The target was the Mlr0862 protein from an unclassified Aureimonas.

Target sequence: MVKKGFETDATIDDQATSLAIEGLSFVASDTVLFNRFLRLTGLELENLRDAAGEPAFLAGVLDFIIGDETTLEEFAAHAGVRPQDVAAARRAFGTDYAESFS

Starting nanobody, numbered sequentially along the chain: QVQLQESGGGLVQAGGSLRLSCAASGGISNINLMGWFRQAPGKEREFVAASISDIDITYYADSVRGRFTISRDNAKNTVYLEMNSLKPEDTAVYYCAAINLDRRLLKLGEPLKFWGQGTQVTVSS

Modelled complex:
Amino acid sequence: MVKKGFETDATIDDQATSLAIEGLSFVASDTVLFNRFLRLTGLELENLRDAAGEPAFLAGVLDFIIGDETTLEEFAAHAGVRPQDVAAARRAFGTDYAESFS
Amino acid sequence: QVQLQESGGGLVQAGGSLRLSCAASGGISNINLMGWFRQAPGKEREFVAASISDIDITYYADSVRGRFTISRDNAKNTVYLEMNSLKPEDTAVYYCAAINLDRRLLKLGEPLKFWGQGTQVTVSS
Repeated sequence: MVKKGFETDATIDDQATSLAIEGLSFVASDTVLFNRFLRLTGLELENLRDAAGEPAFLAGVLDFIIGDETTLEEFAAHAGVRPQDVAAARRAFGTDYAESFS
Repeated sequence: QVQLQESGGGLVQAGGSLRLSCAASGGISNINLMGWFRQAPGKEREFVAASISDIDITYYADSVRGRFTISRDNAKNTVYLEMNSLKPEDTAVYYCAAINLDRRLLKLGEPLKFWGQGTQVTVSS
């Protein structure tokens, strides 16, 4: 039986979380991308650390990357994955986070 | 080209502490993300902790939060993992990982991701 349980979700969450952390690093390394991310999310540098502790934050990083085809292609190449793998990682966070940044 | 060397693993009793180090060497220009993963026998490699130096943010797996602390010495391109209150469940090979964010290297076809060889941590009951 496939459970919505801790063990299966935790393994997928770890892989998706790892890729999302790479995504945050990628975005933060480019001043233009980072400023756009902050503007889109309504965040400022001084409150970023508190926001980064929220579960929805990393899902939002992936949403930001996926939302621009050029950014997605560059990140996927940087991370050594396919763009589809980034989308799959976002889906592993579930739909509960999808609307935070709209 | 980039080489990561872990150290500090070993055998320790439950409740004990260890400090892991990972030094990056070999043609390094800009490593923004460094972190730790672990793999217990028969299990998938799992995330432990990460440090993003540009924005000074750290992440921890829930299983280690409050017990492990990641820190960095950016001048030495070295990351540390202080492990306290160790449990037998923490027994694993611990791997260091690093990502170089110099986008010129990507265009030149150079590697951007690096893994260490791993260091064994064994926590006895």

Every structure and binding effect described here was predicted by computation, not measured.

The first design, Ile99→Val + Leu105→Ala, was predicted to bind more strongly than the starting nanobody and became the running best. In CDR3, Ile99 had rested against target Glu22, which the shorter valine only grazed. Position 105 made no lasting contact with either side chain, so the contacts did not explain the gain.

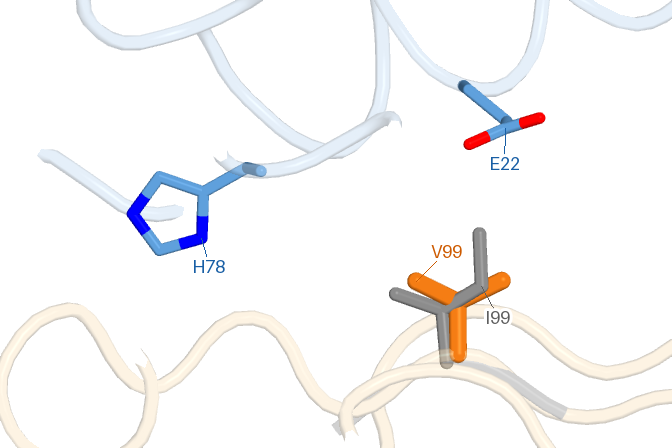
Ile99→Val near target Glu22 and His78, with the old side chain gray, the new one orange and target residues blue. Here and below, any dashes link polar atoms that lie close in one sampled model; some don't hold up in repeat predictions, and the text doesn't count them.

Tyr59→Lys + Leu106→Gly looked like a large step backward in prediction, yielding no reliable pose. Tyr59 in CDR2 had covered target Ile21, Leu24 and Leu58 and hydrogen-bonded to the Ala52 backbone, while Leu106 in CDR3 had met target Ala77 and His78. Placing a charge on the first, nonpolar patch or removing the side chain from the second could each have been costly.

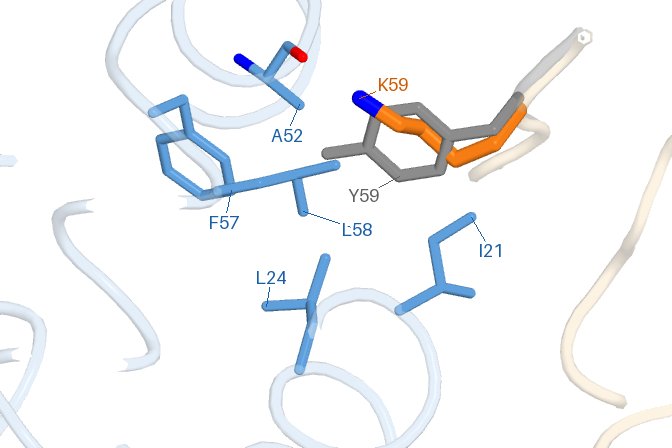
Tyr59→Lys, overlaid on the earlier pose, with target Ile21, Leu24, Ala52, Phe57 and Leu58.

When Ile52→Gln + Ile57→Val + Val99→Phe was modeled, the complex was greatly destabilized and its arrangement became uncertain. In CDR2, Ile52 had lain against target Ile21, Leu24 and Ser25, and Ile57 against target Leu48, Arg49 and Ala52. A polar amide and a shorter branch may have covered these surfaces poorly, although crowding by Phe99 near target Glu22 was also possible.

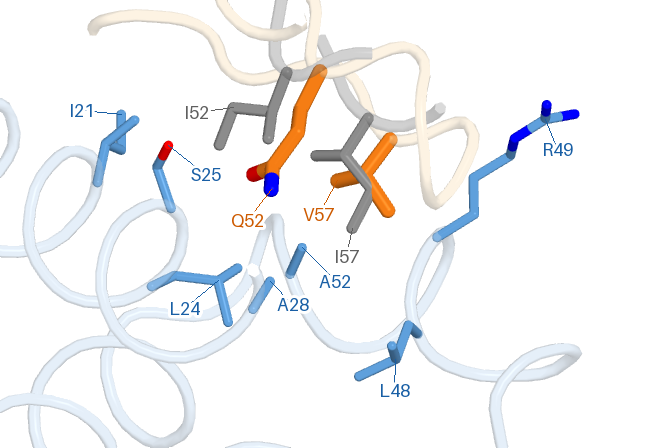
Ile52→Gln and Ile57→Val with target Ile21, Leu24, Ser25, Leu48, Arg49 and Ala52.

The Ile55→Val + Asp56→Ala variant was predicted to bind far worse, with no dependable placement on the target. In CDR2, Ile55 had occupied a hydrophobic site formed by target Leu24, Ala28, Phe34 and Leu48, and Asp56 had made a salt bridge and a backbone hydrogen bond to target Arg49. Valine offered less to fill that site, and alanine could not pair with a charge.

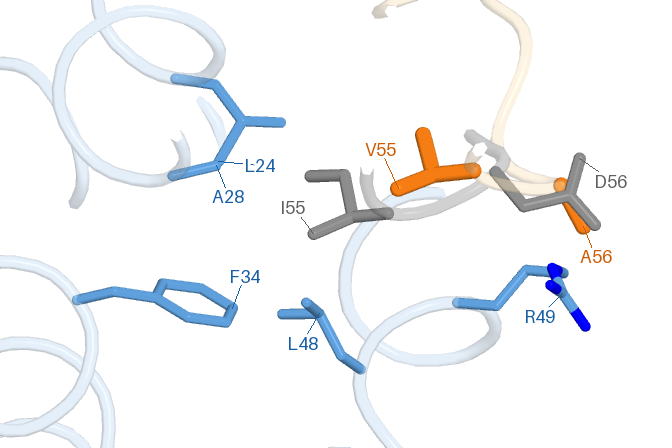
Ile55→Val and Asp56→Ala, overlaid on the earlier pose, with target Leu24, Ala28, Phe34, Leu48 and Arg49.

Relative to the running best, Ile57→Arg + Leu106→Tyr made the nanobody a much poorer predicted binder, again without a credible pose. Arginine would have brought positive charge beside target Arg49 and the nonpolar Leu48 and Ala52, while tyrosine added bulk at target Ala77 and His78. This design alone could not separate the two effects.

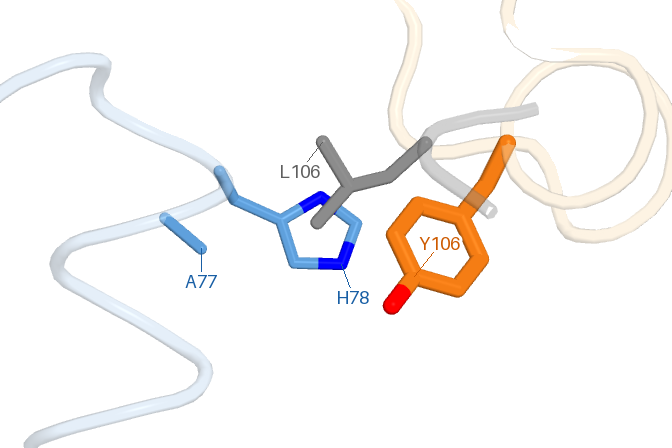
Leu106→Tyr, overlaid on the earlier pose, with target Ala77 and His78.

Leu101→Phe + Leu106→Tyr + Leu112→Gly came out stronger than the running best in prediction and replaced it. In CDR3, Phe101 kept the leucine's contacts with target Ser25, Phe26 and Ser29 and also reached His78, which position 112 no longer touched. Tyr106 stayed against target Ala77 and His78, suggesting that arginine had been the previous design's liability.

Elsewhere, binder Asp54, Ile57 and Thr58 picked up target Ala28, Phe6 and Gly5, respectively, while binder Asn32 gave up hydrogen bonds to target Ser25 and binder Leu33 left target Ile21. The broader aromatic surface at 101 was a plausible contributor, but its effect was not isolated.

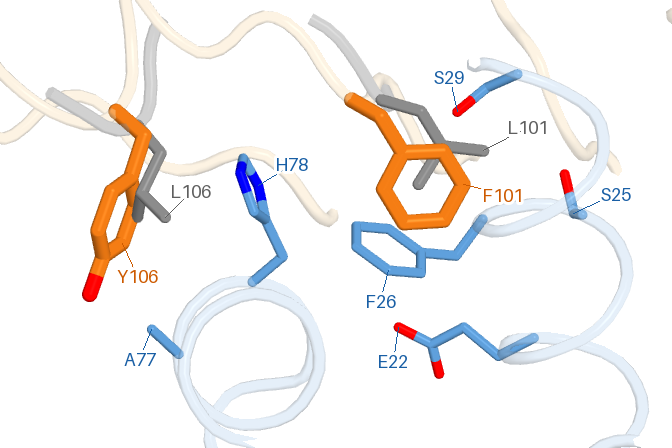
Leu101→Phe and Leu106→Tyr with target Glu22, Ser25, Phe26, Ser29, Ala77 and His78.

Ala50→Gly + Asp54→His, both in CDR2, appeared to be a setback for predicted binding. Glycine lost the alanine's faint contact with target Ile21, and binder Tyr59 slipped off target Leu24. His54 stayed against target Ala28 and added a hydrogen bond to its backbone, but this and new packing elsewhere evidently did not compensate.

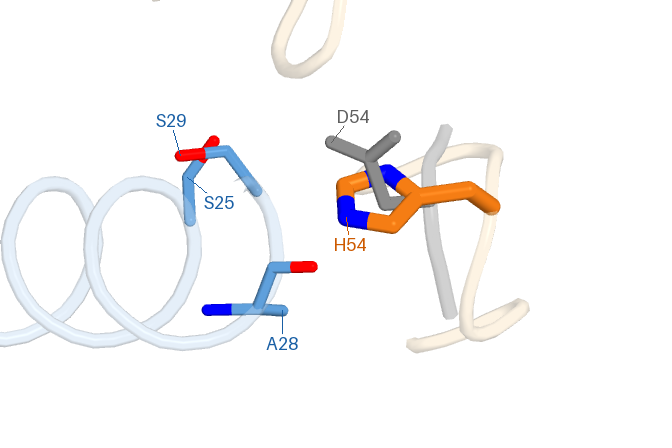
Asp54→His with target Ser25, Ala28 and Ser29.

Modeling Asn32→Leu + Leu33→Arg severely destabilized the complex and left no trustworthy pose. In CDR1, Asn32 had hydrogen-bonded through its backbone to target Ser25, and Leu33 had fitted against target Glu22 and Ser25. Although arginine might have paired with the glutamate, it was perhaps too long for a position so close to the helix.

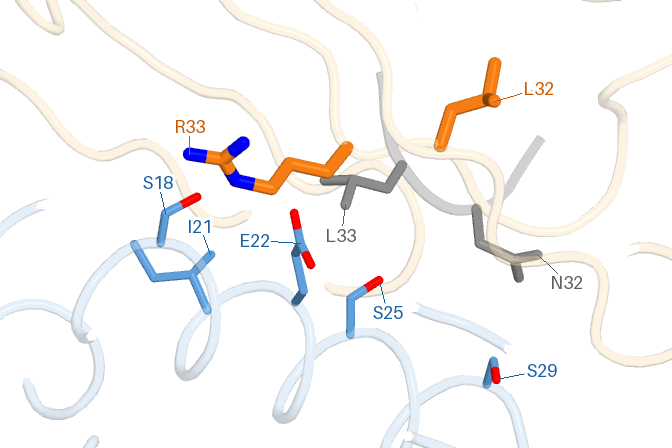
Asn32→Leu and Leu33→Arg with target Ser18, Ile21, Glu22, Ser25 and Ser29.

The Asn32→Asp + Tyr59→Asp + Phe101→Met variant was expected to bind far worse, and its position could not be established. Tyr59 had by then spanned target Phe6 and Thr8 as well as Ile21, Leu24 and Leu58, a broad surface ill suited to a small carboxylate. The new charge near target Ser25 and the loss of the ring beside target Phe26 may also have mattered.

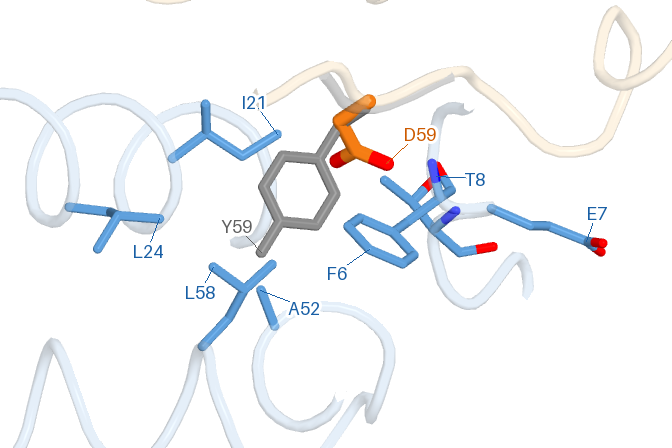
Tyr59→Asp, overlaid on the earlier pose, with target Phe6, Thr8, Ile21, Leu24, Ala52 and Leu58.

Compared with the running best, Leu33→Thr + Ile52→Phe produced a much poorer predicted binder in a shifted pose. Thr33 hydrogen-bonded to target Ser25 but gave up the leucine's packing there and on Glu22. Phe52 touched target Ile21 and Leu24 instead of Leu24 and Ser25, and binder Thr58 lost its backbone hydrogen bond with target Phe6. The larger ring may have displaced CDR2.

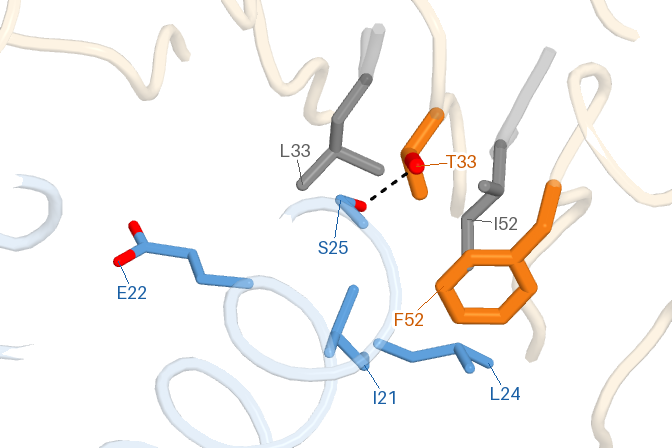
Leu33→Thr and Ile52→Phe with target Ile21, Glu22, Leu24 and Ser25.

Ile55→Leu + Tyr106→Phe was computed to be weaker than the running best. Both new side chains kept their predecessors' partners, yet the pose moved, and binder Asp54, Ile57 and Thr58 lost target Ala28, Phe6 and Gly5. Leucine branches differently from isoleucine and may have sat differently among target Leu24, Ala28, Phe34 and Leu48, though the missing hydroxyl at 106 could not be excluded.

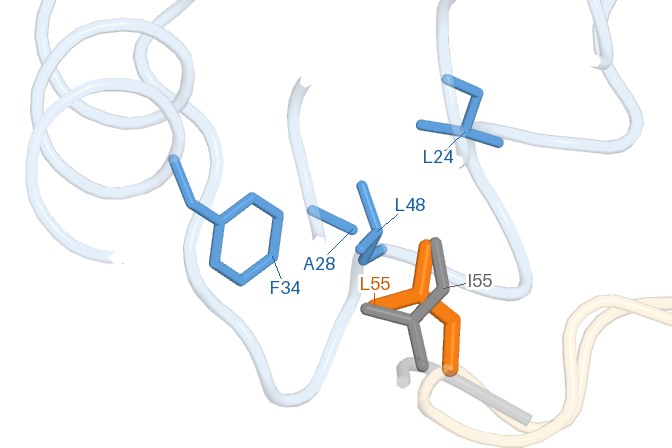
Ile55→Leu with target Leu24, Ala28, Phe34 and Leu48.

Asp54→Tyr + Asp102→Glu looked like a step backward in the model. Tyr54 lay against target Ser29 instead of Ala28, Glu102 in CDR3 lost the aspartate's marginal contact with target His78, and binder Tyr106 left target Ala77. Both rings tried at 54 had now accompanied a decline, hinting that bulk was unhelpful there, although neither was tested alone.

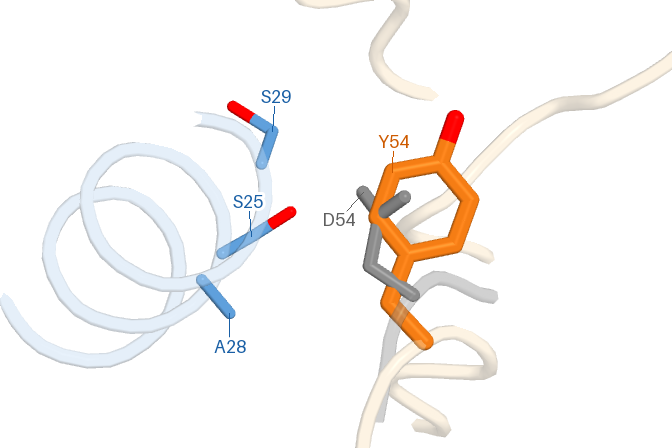
Asp54→Tyr with target Ser25, Ala28 and Ser29.

When Asp56→Glu + Arg103→Pro was modeled, the complex was sharply destabilized, with no convincing pose. Arg103 in CDR3 had formed salt bridges with target Asp30 and Glu74; proline could form neither and would also have constrained the loop. Glutamate preserved the charge at 56 but lengthened a side chain that had paired with target Lys3.

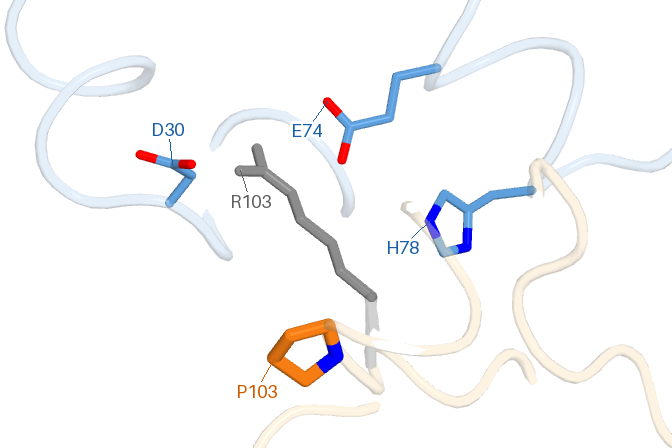
Arg103→Pro, overlaid on the earlier pose, with target Asp30, Glu74 and His78.

The Ile57→Phe + Thr58→Ile + Tyr106→Met variant bound worse in prediction, and the pose shifted. Phe57 left target Phe6, Leu48, Arg49 and Ala52 for Ile21, Leu24 and Phe57. Binder Ile58 lost the backbone pairing with target Phe6, and binder Asp56 its backbone hydrogen bond to target Arg49. Met106 exchanged target Ala77 for Phe26 while keeping His78. The new hydrophobic contacts apparently did not make up for those surrendered.

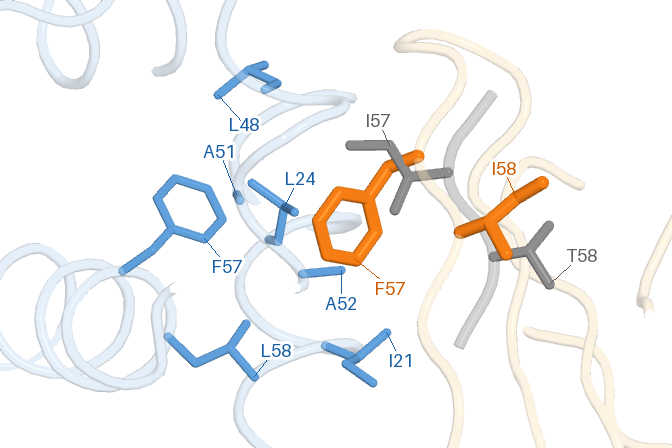
Ile57→Phe and Thr58→Ile with target Ile21, Leu24, Leu48, Ala52, Phe57 and Leu58.

Against the running best, Ala50→Ser + Tyr59→Lys + Tyr106→Asn gave a far poorer predicted binder that could not be placed reliably. Serine and asparagine brought small polar groups toward target Ile21 and the Ala77 and His78 patch, respectively. Every design with a charge at 59 had now lost its pose, which implicated the removal of tyrosine from its hydrophobic site, though other changes had always accompanied it.

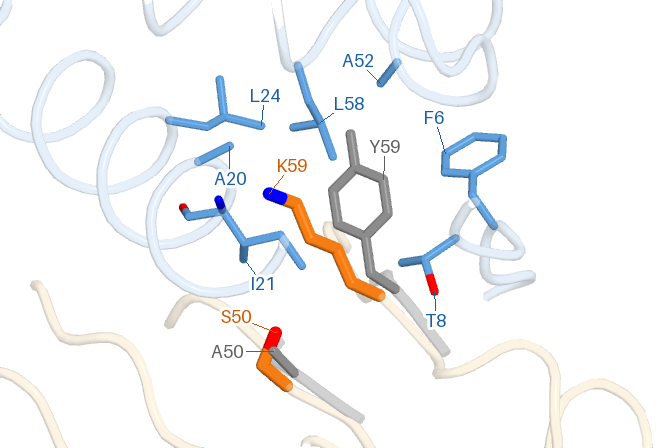
Tyr59→Lys and Ala50→Ser, overlaid on the earlier pose, with target Phe6, Ala20, Ile21, Leu24, Ala52 and Leu58.

Asn100→Thr + Tyr106→Leu was predicted to be stronger than the running best and was carried forward. In CDR3, Thr100 only brushed target His78, as asparagine had, and the restored Leu106 met target Ala77 and His78 just as tyrosine had. Binder Thr58 and Asp62 lost contact with target Gly5 and Ala10. The contacts offered no explanation for the improvement.

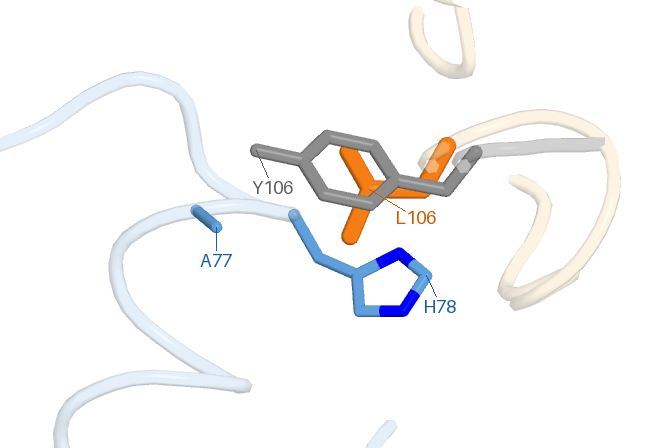
Tyr106→Leu with target Ala77 and His78.

Ile55→Trp + Ile57→Trp appeared to be a major setback for modeled binding. Trp55 still touched target Ala28, Phe34 and Leu48 but lost Leu24 and the backbone hydrogen bond to Arg49. Trp57 reached target Phe6 and Leu24 and kept Leu48 and Ala52, but also left Arg49. The neighboring indoles were probably too large to seat as the isoleucines had.

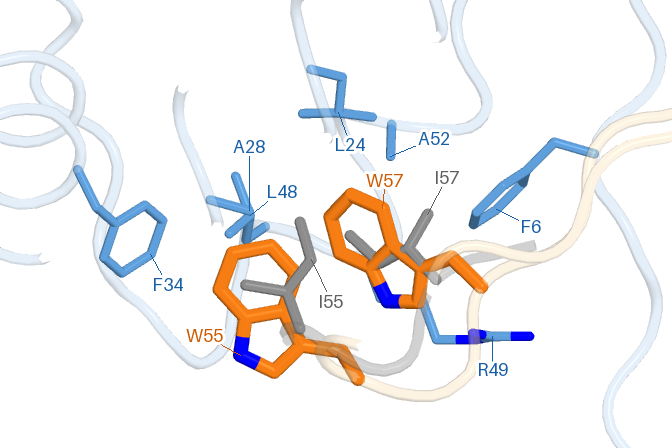
Ile55→Trp and Ile57→Trp with target Phe6, Leu24, Ala28, Phe34, Leu48, Arg49 and Ala52.

The best design overall carried Ile99→Val + Asn100→Thr + Leu101→Phe + Leu105→Ala + Leu112→Gly, all in CDR3. It was predicted to bind far better than the starting nanobody, through a confidently modeled interface.

Final sequence: QVQLQESGGGLVQAGGSLRLSCAASGGISNINLMGWFRQAPGKEREFVAASISDIDITYYADSVRGRFTISRDNAKNTVYLEMNSLKPEDTAVYYCAAVTFDRRALKLGEPGKFWGQGTQVTVSS

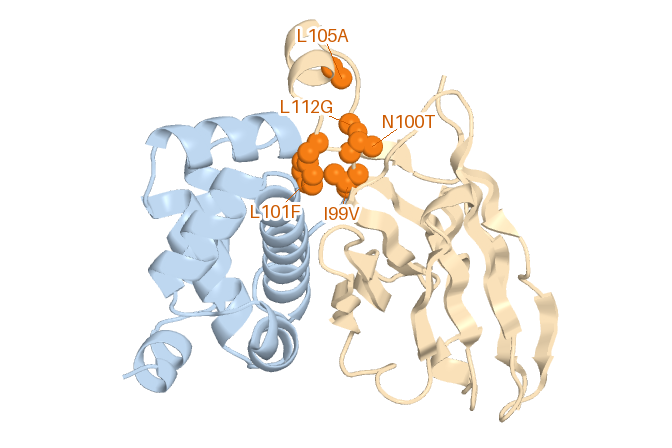
The final complex, with the target pale blue, the binder pale orange and side chains that differ from the start as orange spheres.

The predictions favored a binder whose CDR2 fitted the target's hydrophobic face closely. Isoleucines at binder positions 52, 55 and 57 covered target Ile21, Leu24, Ala28, Phe34, Leu48 and Ala52, while binder Tyr59 supplied a ring for target Ile21, Leu24 and Leu58 and a hydrogen bond to the Ala52 backbone. Binder Leu33 and the framework residues Phe37 and Phe47 extended this packing along the target helix bearing Ser18 and Ile21. In CDR3, the favored design placed an aromatic ring at 101, between target Phe26 and His78, and a leucine at 106, where tyrosine was also tolerated. Complementary charges accompanied the packing: binder Asp56 with target Arg49, binder Arg103 with target Asp30 and Glu74, and binder Lys113 with target Glu22.

Since changes were always combined, the lessons for single positions remained inferences. The predictions disfavored designs that put charge at binder positions 57 or 59, resized or reshaped the CDR2 isoleucines, placed rings at 54, altered CDR1 positions 32 and 33, or removed the charges at 56 or 103. They favored preserving that core and refining CDR3, where smaller side chains at 99, 105 and 112 were compatible with stronger predicted binding.